# Fitting a helical minibinder to a Shewanella adhesin protein

An arginine in one of the target's loops offers a binder both its backbone, for hydrogen bonding, and its charged tip, for a salt bridge. Nearby lie a hydrophobic patch and a second arginine loop. The target is the auto-transporter adhesin head GIN domain-containing protein from Shewanella, possibly just one domain of it, and the binder is a 79-residue helical miniprotein.

Target sequence: MYQVFRSFCALASVILPLQLAFAADNNIRLVQSDLELELGCIKSTQALSIALTLPKVFALSQDRSSLIIQNNNHVVAKLSGEASIRKFTGEANVDWLQSLTEIENAELTLEAISFRTGNTAISQFNLEKHKNNLSTFSASCKL

Starting binder: MSRLFRFLLNFFREEAQQNQQENLTPEEKQRVYRRMFERADQLPEEDQDQAIEFLSYVDENGMTYAEAYEAAKAAAAAA

Folding the sequences together gives this model.
């Protein structure tokens, strides 16, 4: 019984990071306080992979999830994806990334919702601090 | 005994006493998940992750919380 527990945990941890790195051509990682946002560009499909690590647990392993992004109490994005413990993963497109870089003085509210647990995790992200890095990343995705 | 195993033993002992039925409703399971998340907040992050993964395993395999308690006890004895 204990061997299954330990093997399961170790295997799950290894698989997730490897799959994300293999899928993206370019990546950028933005860190603010206990929140981490990773964006990956998949040029062949013009897809944007999104991984958000939140400071609190809100999900079980391999859990259906939504991410709601607001600016000034207006929803600017709703993404469907998966969650595991404290991490949301989903997909958007390059146009979504472009629209993010155009928001001035943006303080975003990020709300991840786990459908299996009914729990949510909410965090704030100051996009203004990262605009230059995002613009550089966006340009690289258009190659 | 590690903080992770002491936490798991206490959590599943209490849940087994309160939830003796084998087929919890989705709503009953969500309350158990919420209690786990609330109580695990005081653990170090790596212990939180392991506790949640263990609960995920218990749920995915249809284990009762009494079975989860025995599994955690066996794992603690082997550590």
């Amino acid at each position: 019984m204990y061997q299954v527990f330990r093997s399961f945990c170790a295997l799950a941890s290894v698989i997730l990071p490897l799959q994300l790195a293999f899928a993206a051509d370019n990546n950028i990682r933005l860190v603010q306080s206990d929140l981490e946002l990773e964006l990956g560009c998949i040029k062949s499909t013009q897809a944007l992979s999104i991984a958000l690590t939140l400071p609190k647990v809100f999900a079980l392993s391999q859990d259906r999830s939504s991410l709601i992004i607001q600016n000034n109490n207006h929803v600017v994005a709703k993404l469907s994806g998966e969650a595991s413990i404290r991490k949301f993963t989903g997909e958007a497109n390059v146009d979504w990334l472009q629209s993010l870089t155009e928001i001035e003085n943006a303080e975003l509210t990020l709300e991840a919702i786990s459908f299996r647990t009914g729990n949510t995790a909410i965090s704030q992200f100051n996009l203004e601090k990262h605009k230059n890095n995002l613009s550089t990343f966006s340009a690289s995705c258009k190659l | 005994m590690s903080r992770l195993f002491r936490f798991l033993l206490n959590f599943f002992r209490e849940e087994a006493q309160q939830n003796q039925q084998e087929n919890l409703t989705p709503e009953e399971k969500q309350r158990v998940y919420r209690r786990m998340f609330e109580r695990a907040d005081q653990l170090p992050e790596e212990d939180q992750d392991q506790a949640i993964e263990f609960l995920s395993y218990v749920d995915e395999n249809g284990m009762t919380y009494a079975e989860a308690y025995e599994a955690a006890k066996a794992a603690a004895a082997a550590a």

All structures and outcomes here are computed predictions, and none comes from an experiment. Each variant is made by changing the running best, which at first is the starting binder.

## The rim and the arginine loops

What does Y57F do? Binder Tyr57, in helix 3, rests against target Val4. The variant is about level by the score, so the starting binder stays. Phe57 keeps that contact and also reaches target Met1, which suggests that the hydroxyl matters little.

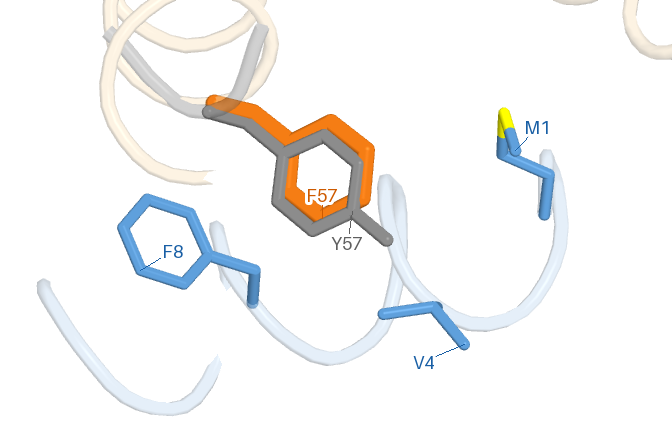
Y57F near target Met1, Val4 and Phe8, with the old side chain in gray, the new one in orange and target residues in blue. Throughout, dashed lines are the polar contacts of just the one model drawn; the text counts only contacts that most of the models share.

How do E45D, D49L and A71I fare together? Binder Glu45 and Asp49 form salt bridges with target Arg86, Asp49 also meets target Ile85, and binder Ala71 grazes target Met1. The result is a large predicted loss. The variant has no reliable placement on the target, so contacts cannot show which change is responsible.

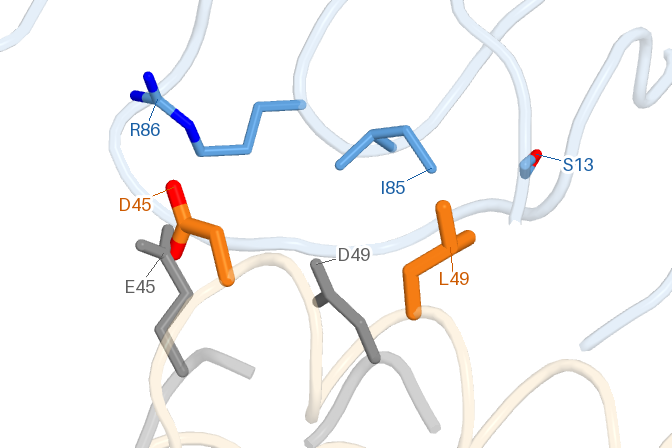
D49L and E45D beside target Ser13, Ile85 and Arg86.

What follows from K29E, Q30E and Y33M in helix 2? Binder Lys29 has no lasting contact, while Gln30 hydrogen-bonds to the backbone of target Arg116 and touches Thr117. Binder Tyr33 lies against target Leu60 and Thr117. The calculation strongly disfavors the variant and finds no dependable pose. Losing the aromatic ring or adding negative charge could each contribute.

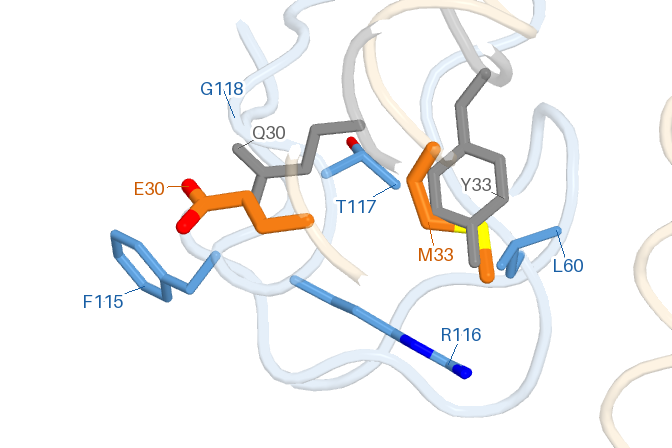
Y33M and Q30E with target Leu60, Arg116 and Thr117.

What happens with R34L and D59E? Binder Arg34 only brushes target Thr117, and binder Asp59 forms a salt bridge with target Arg116. The modelled interface deteriorates sharply, leaving the placement uncertain. Glutamate retains the charge, so its extra length, the replacement of Arg34, or both may be at fault.

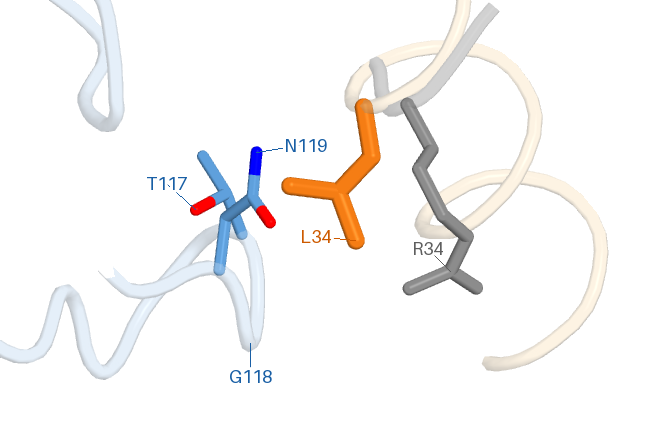
R34L, laid onto the earlier design's pose, near target Thr117, Gly118 and Asn119.

Where do E45P, D49A and A71K lead? They replace the binder's acidic partners of target Arg86, along with the alanine that skims target Met1. This variant is far inferior by the score and has no clear pose. Proline may disturb helix 3, and alanine offers target Ile85 little surface, but neither effect is isolated.

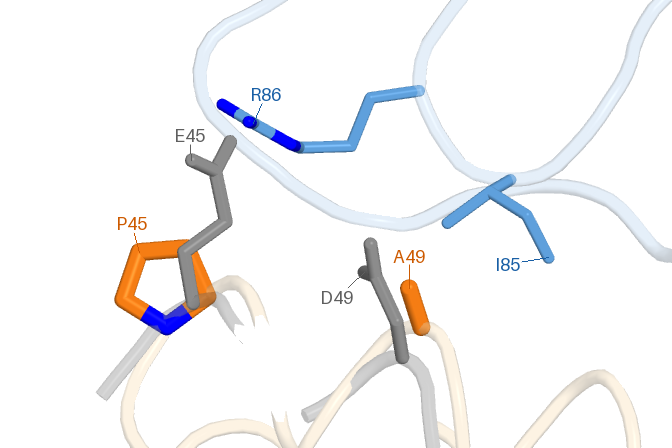
D49A and E45P beside target Ile85 and Arg86.

What about D41V with D49S? Binder Asp41 has no regular partner, whereas Asp49 engages target Ile85 and Arg86. A large predicted loss follows, and the starting binder remains the running best. With no trustworthy pose, one can only suspect that serine is too small to cover Ile85, or that valine suits helix 2 poorly.

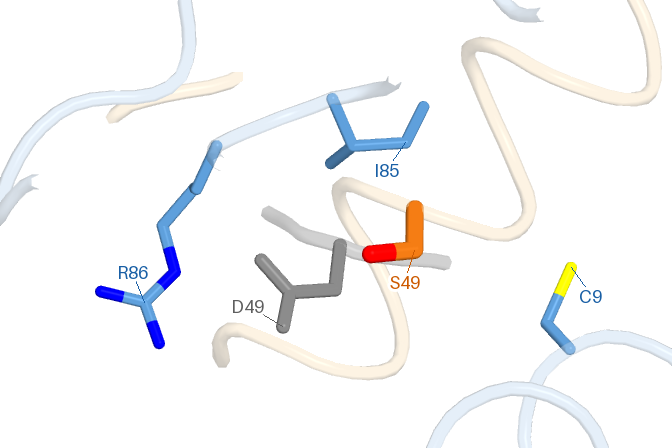
D49S with target Cys9, Ile85 and Arg86.

## The hydrophobic patch and its surroundings

How does I52V affect the fit? Binder Ile52 sits against target Val57, Leu60 and Ile85. The modelled interface improves, and this variant becomes the running best. Val52 touches the same residues, while binder Asp49 now packs against target Arg86 as well as pairing with its charge. A side chain shorter by one carbon may let helix 3 settle more comfortably.

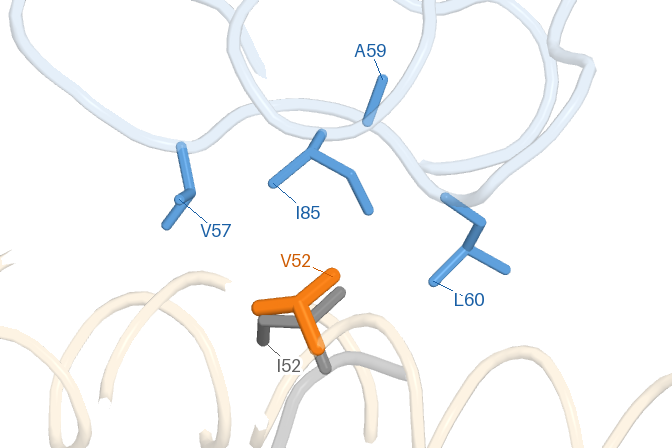
I52V among target Val57, Ala59, Leu60 and Ile85.

What comes of F5V, L8Y and E67S? The binder's Phe5 and Leu8, in helix 1, both lean on the target's own Phe5, while binder Glu67 makes no consistent contact. The variant is heavily disfavored by the calculation, and its position is unresolved. Reshaping this hydrophobic pair might upset either the contact or the binder's fold, though E67S cannot be excluded.

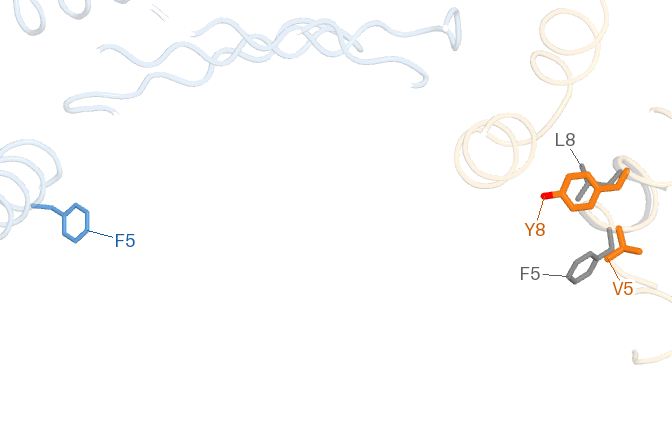
F5V and L8Y next to the target's Phe5.

How does the design respond to Q30R and A75E? Binder Gln30 bonds to the backbone of target Arg116 and touches Thr117, and binder Ala75 has no stable contact. The outcome is a predicted loss. Arg30 lies along target Arg116, Thr117 and Gly118 without the hydrogen bond, and Glu75 finds no partner. Binder Glu45 also loses its salt bridge to target Arg86. These lost polar contacts may outweigh a new hydrogen bond between binder Ser56 and target Ser61.

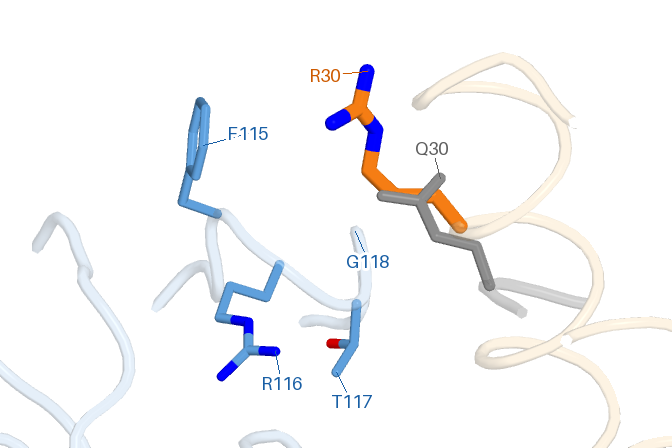
Q30R along target Phe115, Arg116, Thr117 and Gly118.

What is the effect of E45F? Binder Glu45 both lies against target Arg86 and pairs with its charge. The prediction is essentially unchanged, so the I52V design stays the running best. Phe45 still rests on Arg86, binder Asp49 stops packing there, and binder Leu55 gains contact with target Leu60. The salt bridge from position 45 appears replaceable, perhaps because arginine also offers a flat face and a carbon chain to nonpolar neighbors.

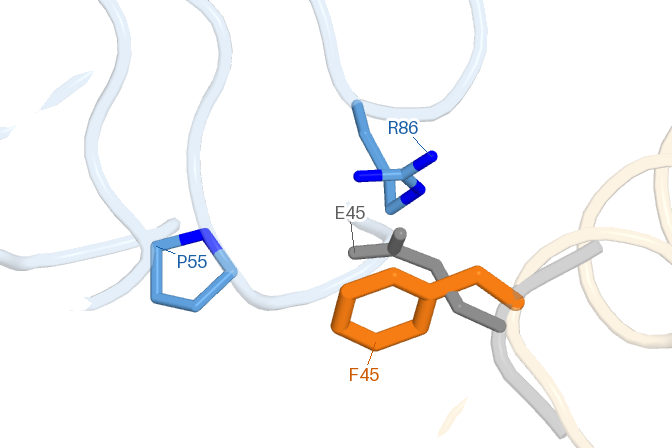
E45F beside target Pro55 and Arg86.

What do Y33R, V52L and D59L do together? Binder Tyr33 covers target Leu60 and Thr117, binder Val52 sits on the hydrophobic patch, and binder Asp59 pairs with target Arg116. By the score, the variant is greatly inferior, and no reliable pose emerges. A charge beside Leu60, crowding at position 52 and the removal of a salt bridge are all plausible causes.

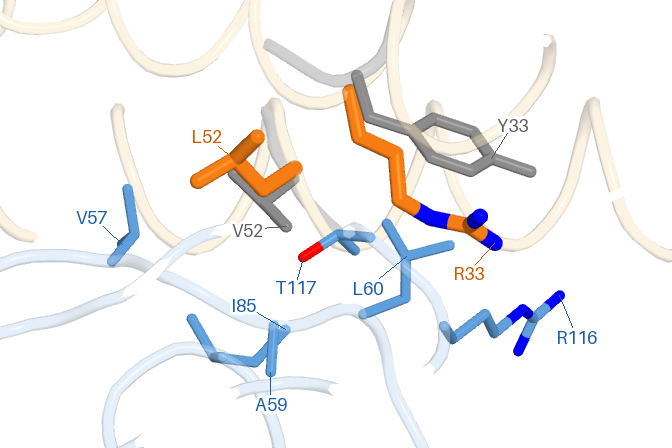
Y33R and V52L, laid onto the earlier design's pose, with target Val57, Leu60, Ile85 and Thr117.

How do E45L, D49I and T64S turn out? Binder Glu45 and Asp49 form salt bridges with target Arg86, and Asp49 also touches target Ile85. Binder Thr64, in a loop, has no lasting contact. The result is a large predicted gain, and all three changes join I52V in the running best.

Leu45 now packs against target Arg86, and Ile49 against target Ile85. Binder Gln48 trades its hydrogen bond to Arg86 for contact with target Val57, binder Ser56 gains a hydrogen bond to target Ser61, and binder Val52 loses touch with Ile85. This loop seems to suit nonpolar partners despite its charge, although no single change can take the credit. The earlier variant containing D49L differed in both side-chain shape and accompanying changes.

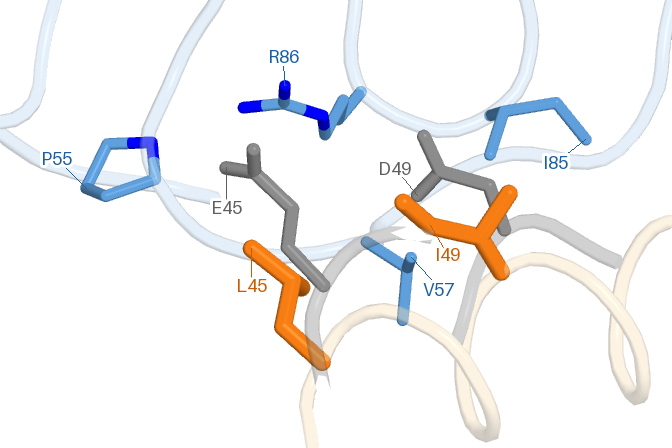
D49I and E45L with target Pro55, Val57, Ile85 and Arg86.

## Polar contacts around the patch

What results from Q30L and L45Q? Binder Gln30 hydrogen-bonds to the backbone of target Arg116, and binder Leu45 rests on target Arg86. The modelled interface deteriorates badly, with no settled placement. Leucine's side chain cannot make that bond, and glutamine returns polarity to position 45, so either change could matter.

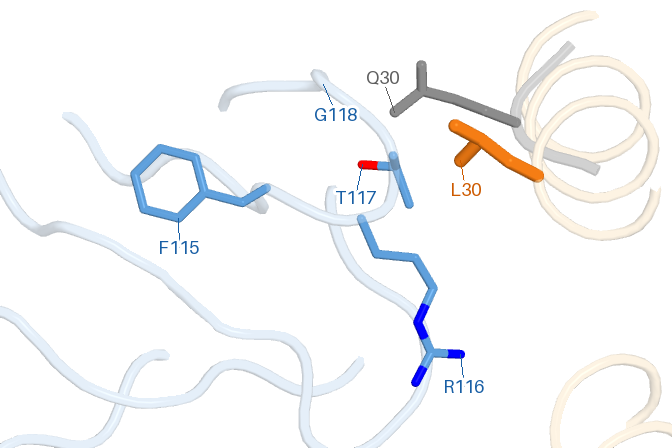
Q30L near target Phe115, Arg116, Thr117 and Gly118.

And I49A, E53T and E60Q, all in helix 3? Binder Ile49 meets target Ile85, binder Glu53 meets target Cys9 and Ile85, and binder Glu60 just reaches target Ser61. The predicted loss is large, and the pose is uncertain. Shortening both side chains beside Ile85 may remove useful packing, although E60Q could also play a part.

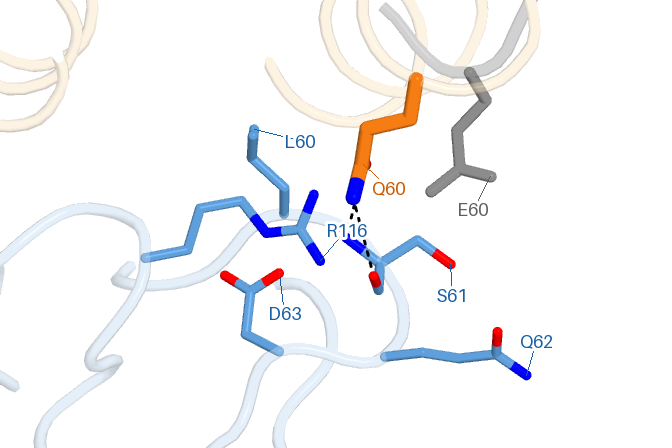
E60Q near target Leu60, Ser61, Gln62, Asp63 and Arg116.

What does E60R do alone? Binder Glu60 makes only glancing contact with target Ser61. The calculation disfavors the change. Arg60 is just as peripheral, but binder Gln30 loses its bond to the target backbone, and binder Ser56 loses packing on target Leu60 and a hydrogen bond to Ser61. Reversing a charge near target Arg116 may disturb the neighboring contacts.

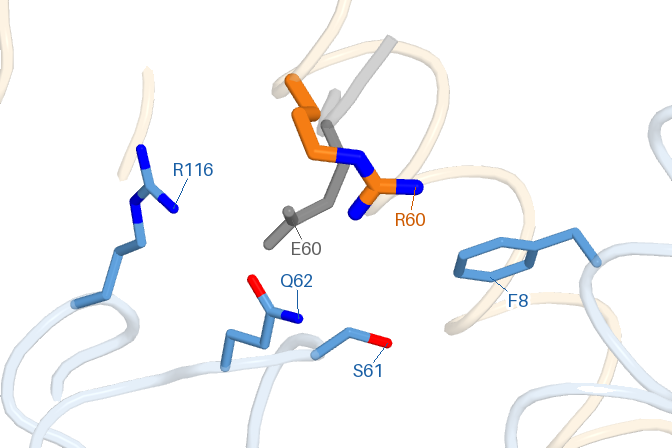
E60R with target Phe8, Ser61, Gln62 and Arg116.

How does Q30R fare by itself? Binder Gln30 still holds the backbone of target Arg116 and lies against Thr117. The variant is inferior by the score. The binder shifts, Arg30 scarcely reaches those residues, and binder Ser56 loses contacts with target Leu60 and Ser61. Glutamine's length and amide group probably fit this loop better than a long, positive side chain.

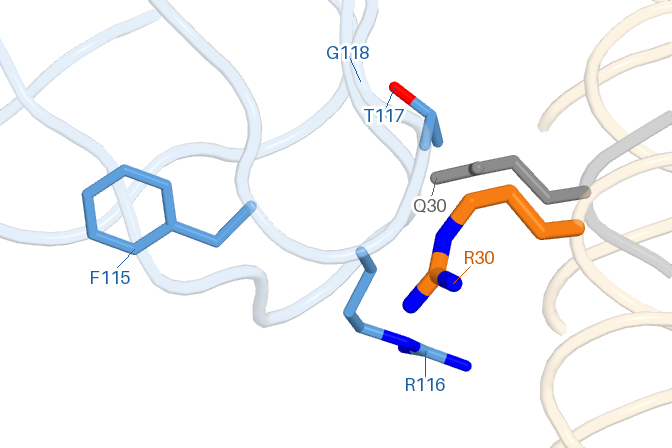
Q30R beside target Phe115, Arg116, Thr117 and Gly118.

## Helix 2 and the target's strands

What happens with D41Q? Binder Asp41 has no regular contact with the target. The change brings a predicted loss and is not kept. Gln41 finds no steady partner either, while binder Gln48 leaves target Val57 and binder Ser56 loses a hydrogen bond to target Ser61. The contacts at position 41 do not explain these shifts.

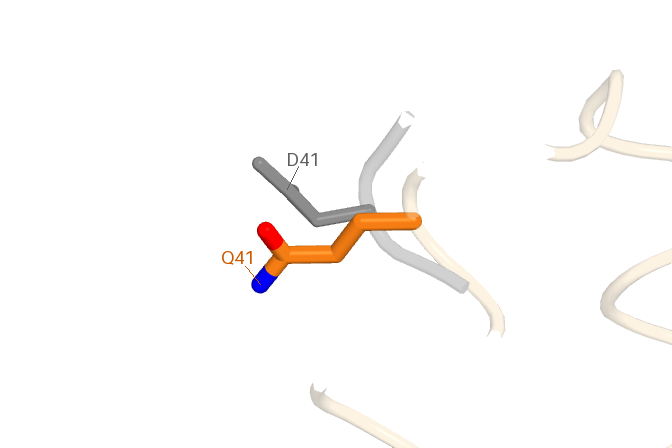
D41Q, with no target residue close enough to be drawn.

What if M36G accompanies D41Q? Neither Met36 nor Asp41 of the binder steadily touches the target. The pair is favored by the calculation and enters the running best. Gln41 now lies against target Lys56 and hydrogen-bonds to the backbones of Val57 and Thr120. Binder Leu45 reaches target Asp34, and binder Gln30 moves its backbone bond from target Arg116 to Phe115.

Gly36 makes no steady contact, yet it is all that separates this variant from the previous one. Removing methionine's bulk may let helix 2 adjust so that Gln41 reaches the target. M36G is untested alone, so its benefit is seen only alongside D41Q.

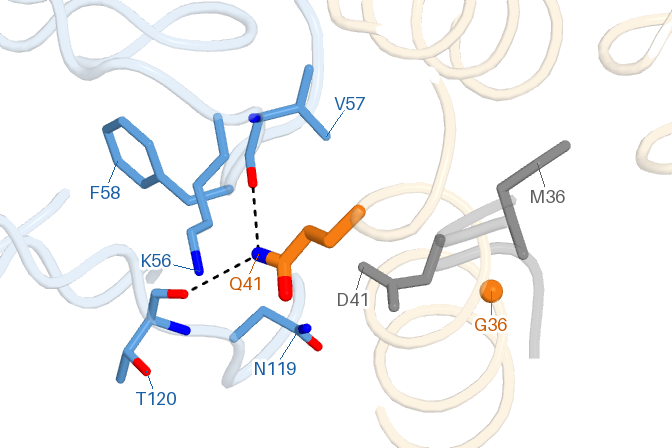
D41Q and M36G with target Lys56, Val57, Phe58, Asn119 and Thr120.

## The interface as a whole

The overall best design carries M36G, D41Q, E45L, D49I, I52V and T64S. It is far superior to the starting binder by the score, and its interface is predicted with confidence.

Final binder: MSRLFRFLLNFFREEAQQNQQENLTPEEKQRVYRRGFERAQQLPLEDQIQAVEFLSYVDENGMSYAEAYEAAKAAAAAA

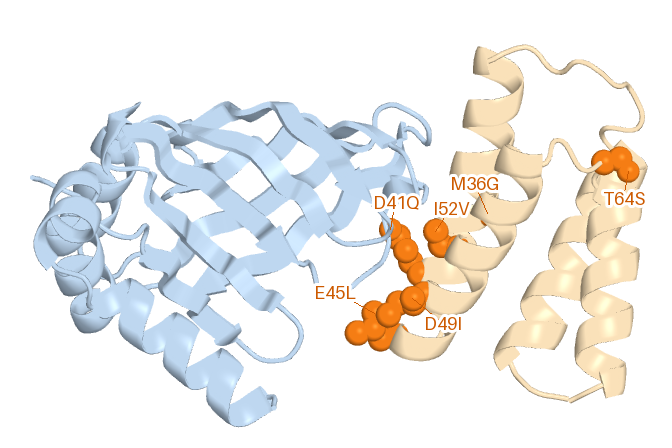
The final complex, with the target in pale blue, the binder in pale orange and side chains that differ from the start as orange spheres.

At the center, the predictions favor aromatic and compact nonpolar side chains. Binder Tyr33 covers target Leu60 and Thr117, and binder Phe37, which is never varied, spans target Val57 to Leu60, Thr117 and Asn119. At binder position 52, valine is preferred to isoleucine. Against target Ile85 and Arg86, binder Leu45 and Ile49, introduced with Ser64, are favored over the original acidic pair.

Around that center, the predictions favor neutral polar side chains that reach the target's backbone: binder Gln30 at target Phe115 or Arg116, and binder Gln41, when paired with Gly36, at target Val57 and Thr120. The best design also retains binder Ser56 against target Ser61 and binder Asp59 against target Arg116, though neither is tested alone.

The predictions argue against arginine at binder positions 30 and 60, and against D41Q by itself. Small residues at binder position 49 and replacements of Tyr33, Asp59 or the Phe5 and Leu8 pair also call for caution, although their large predicted losses all come in combination with other changes.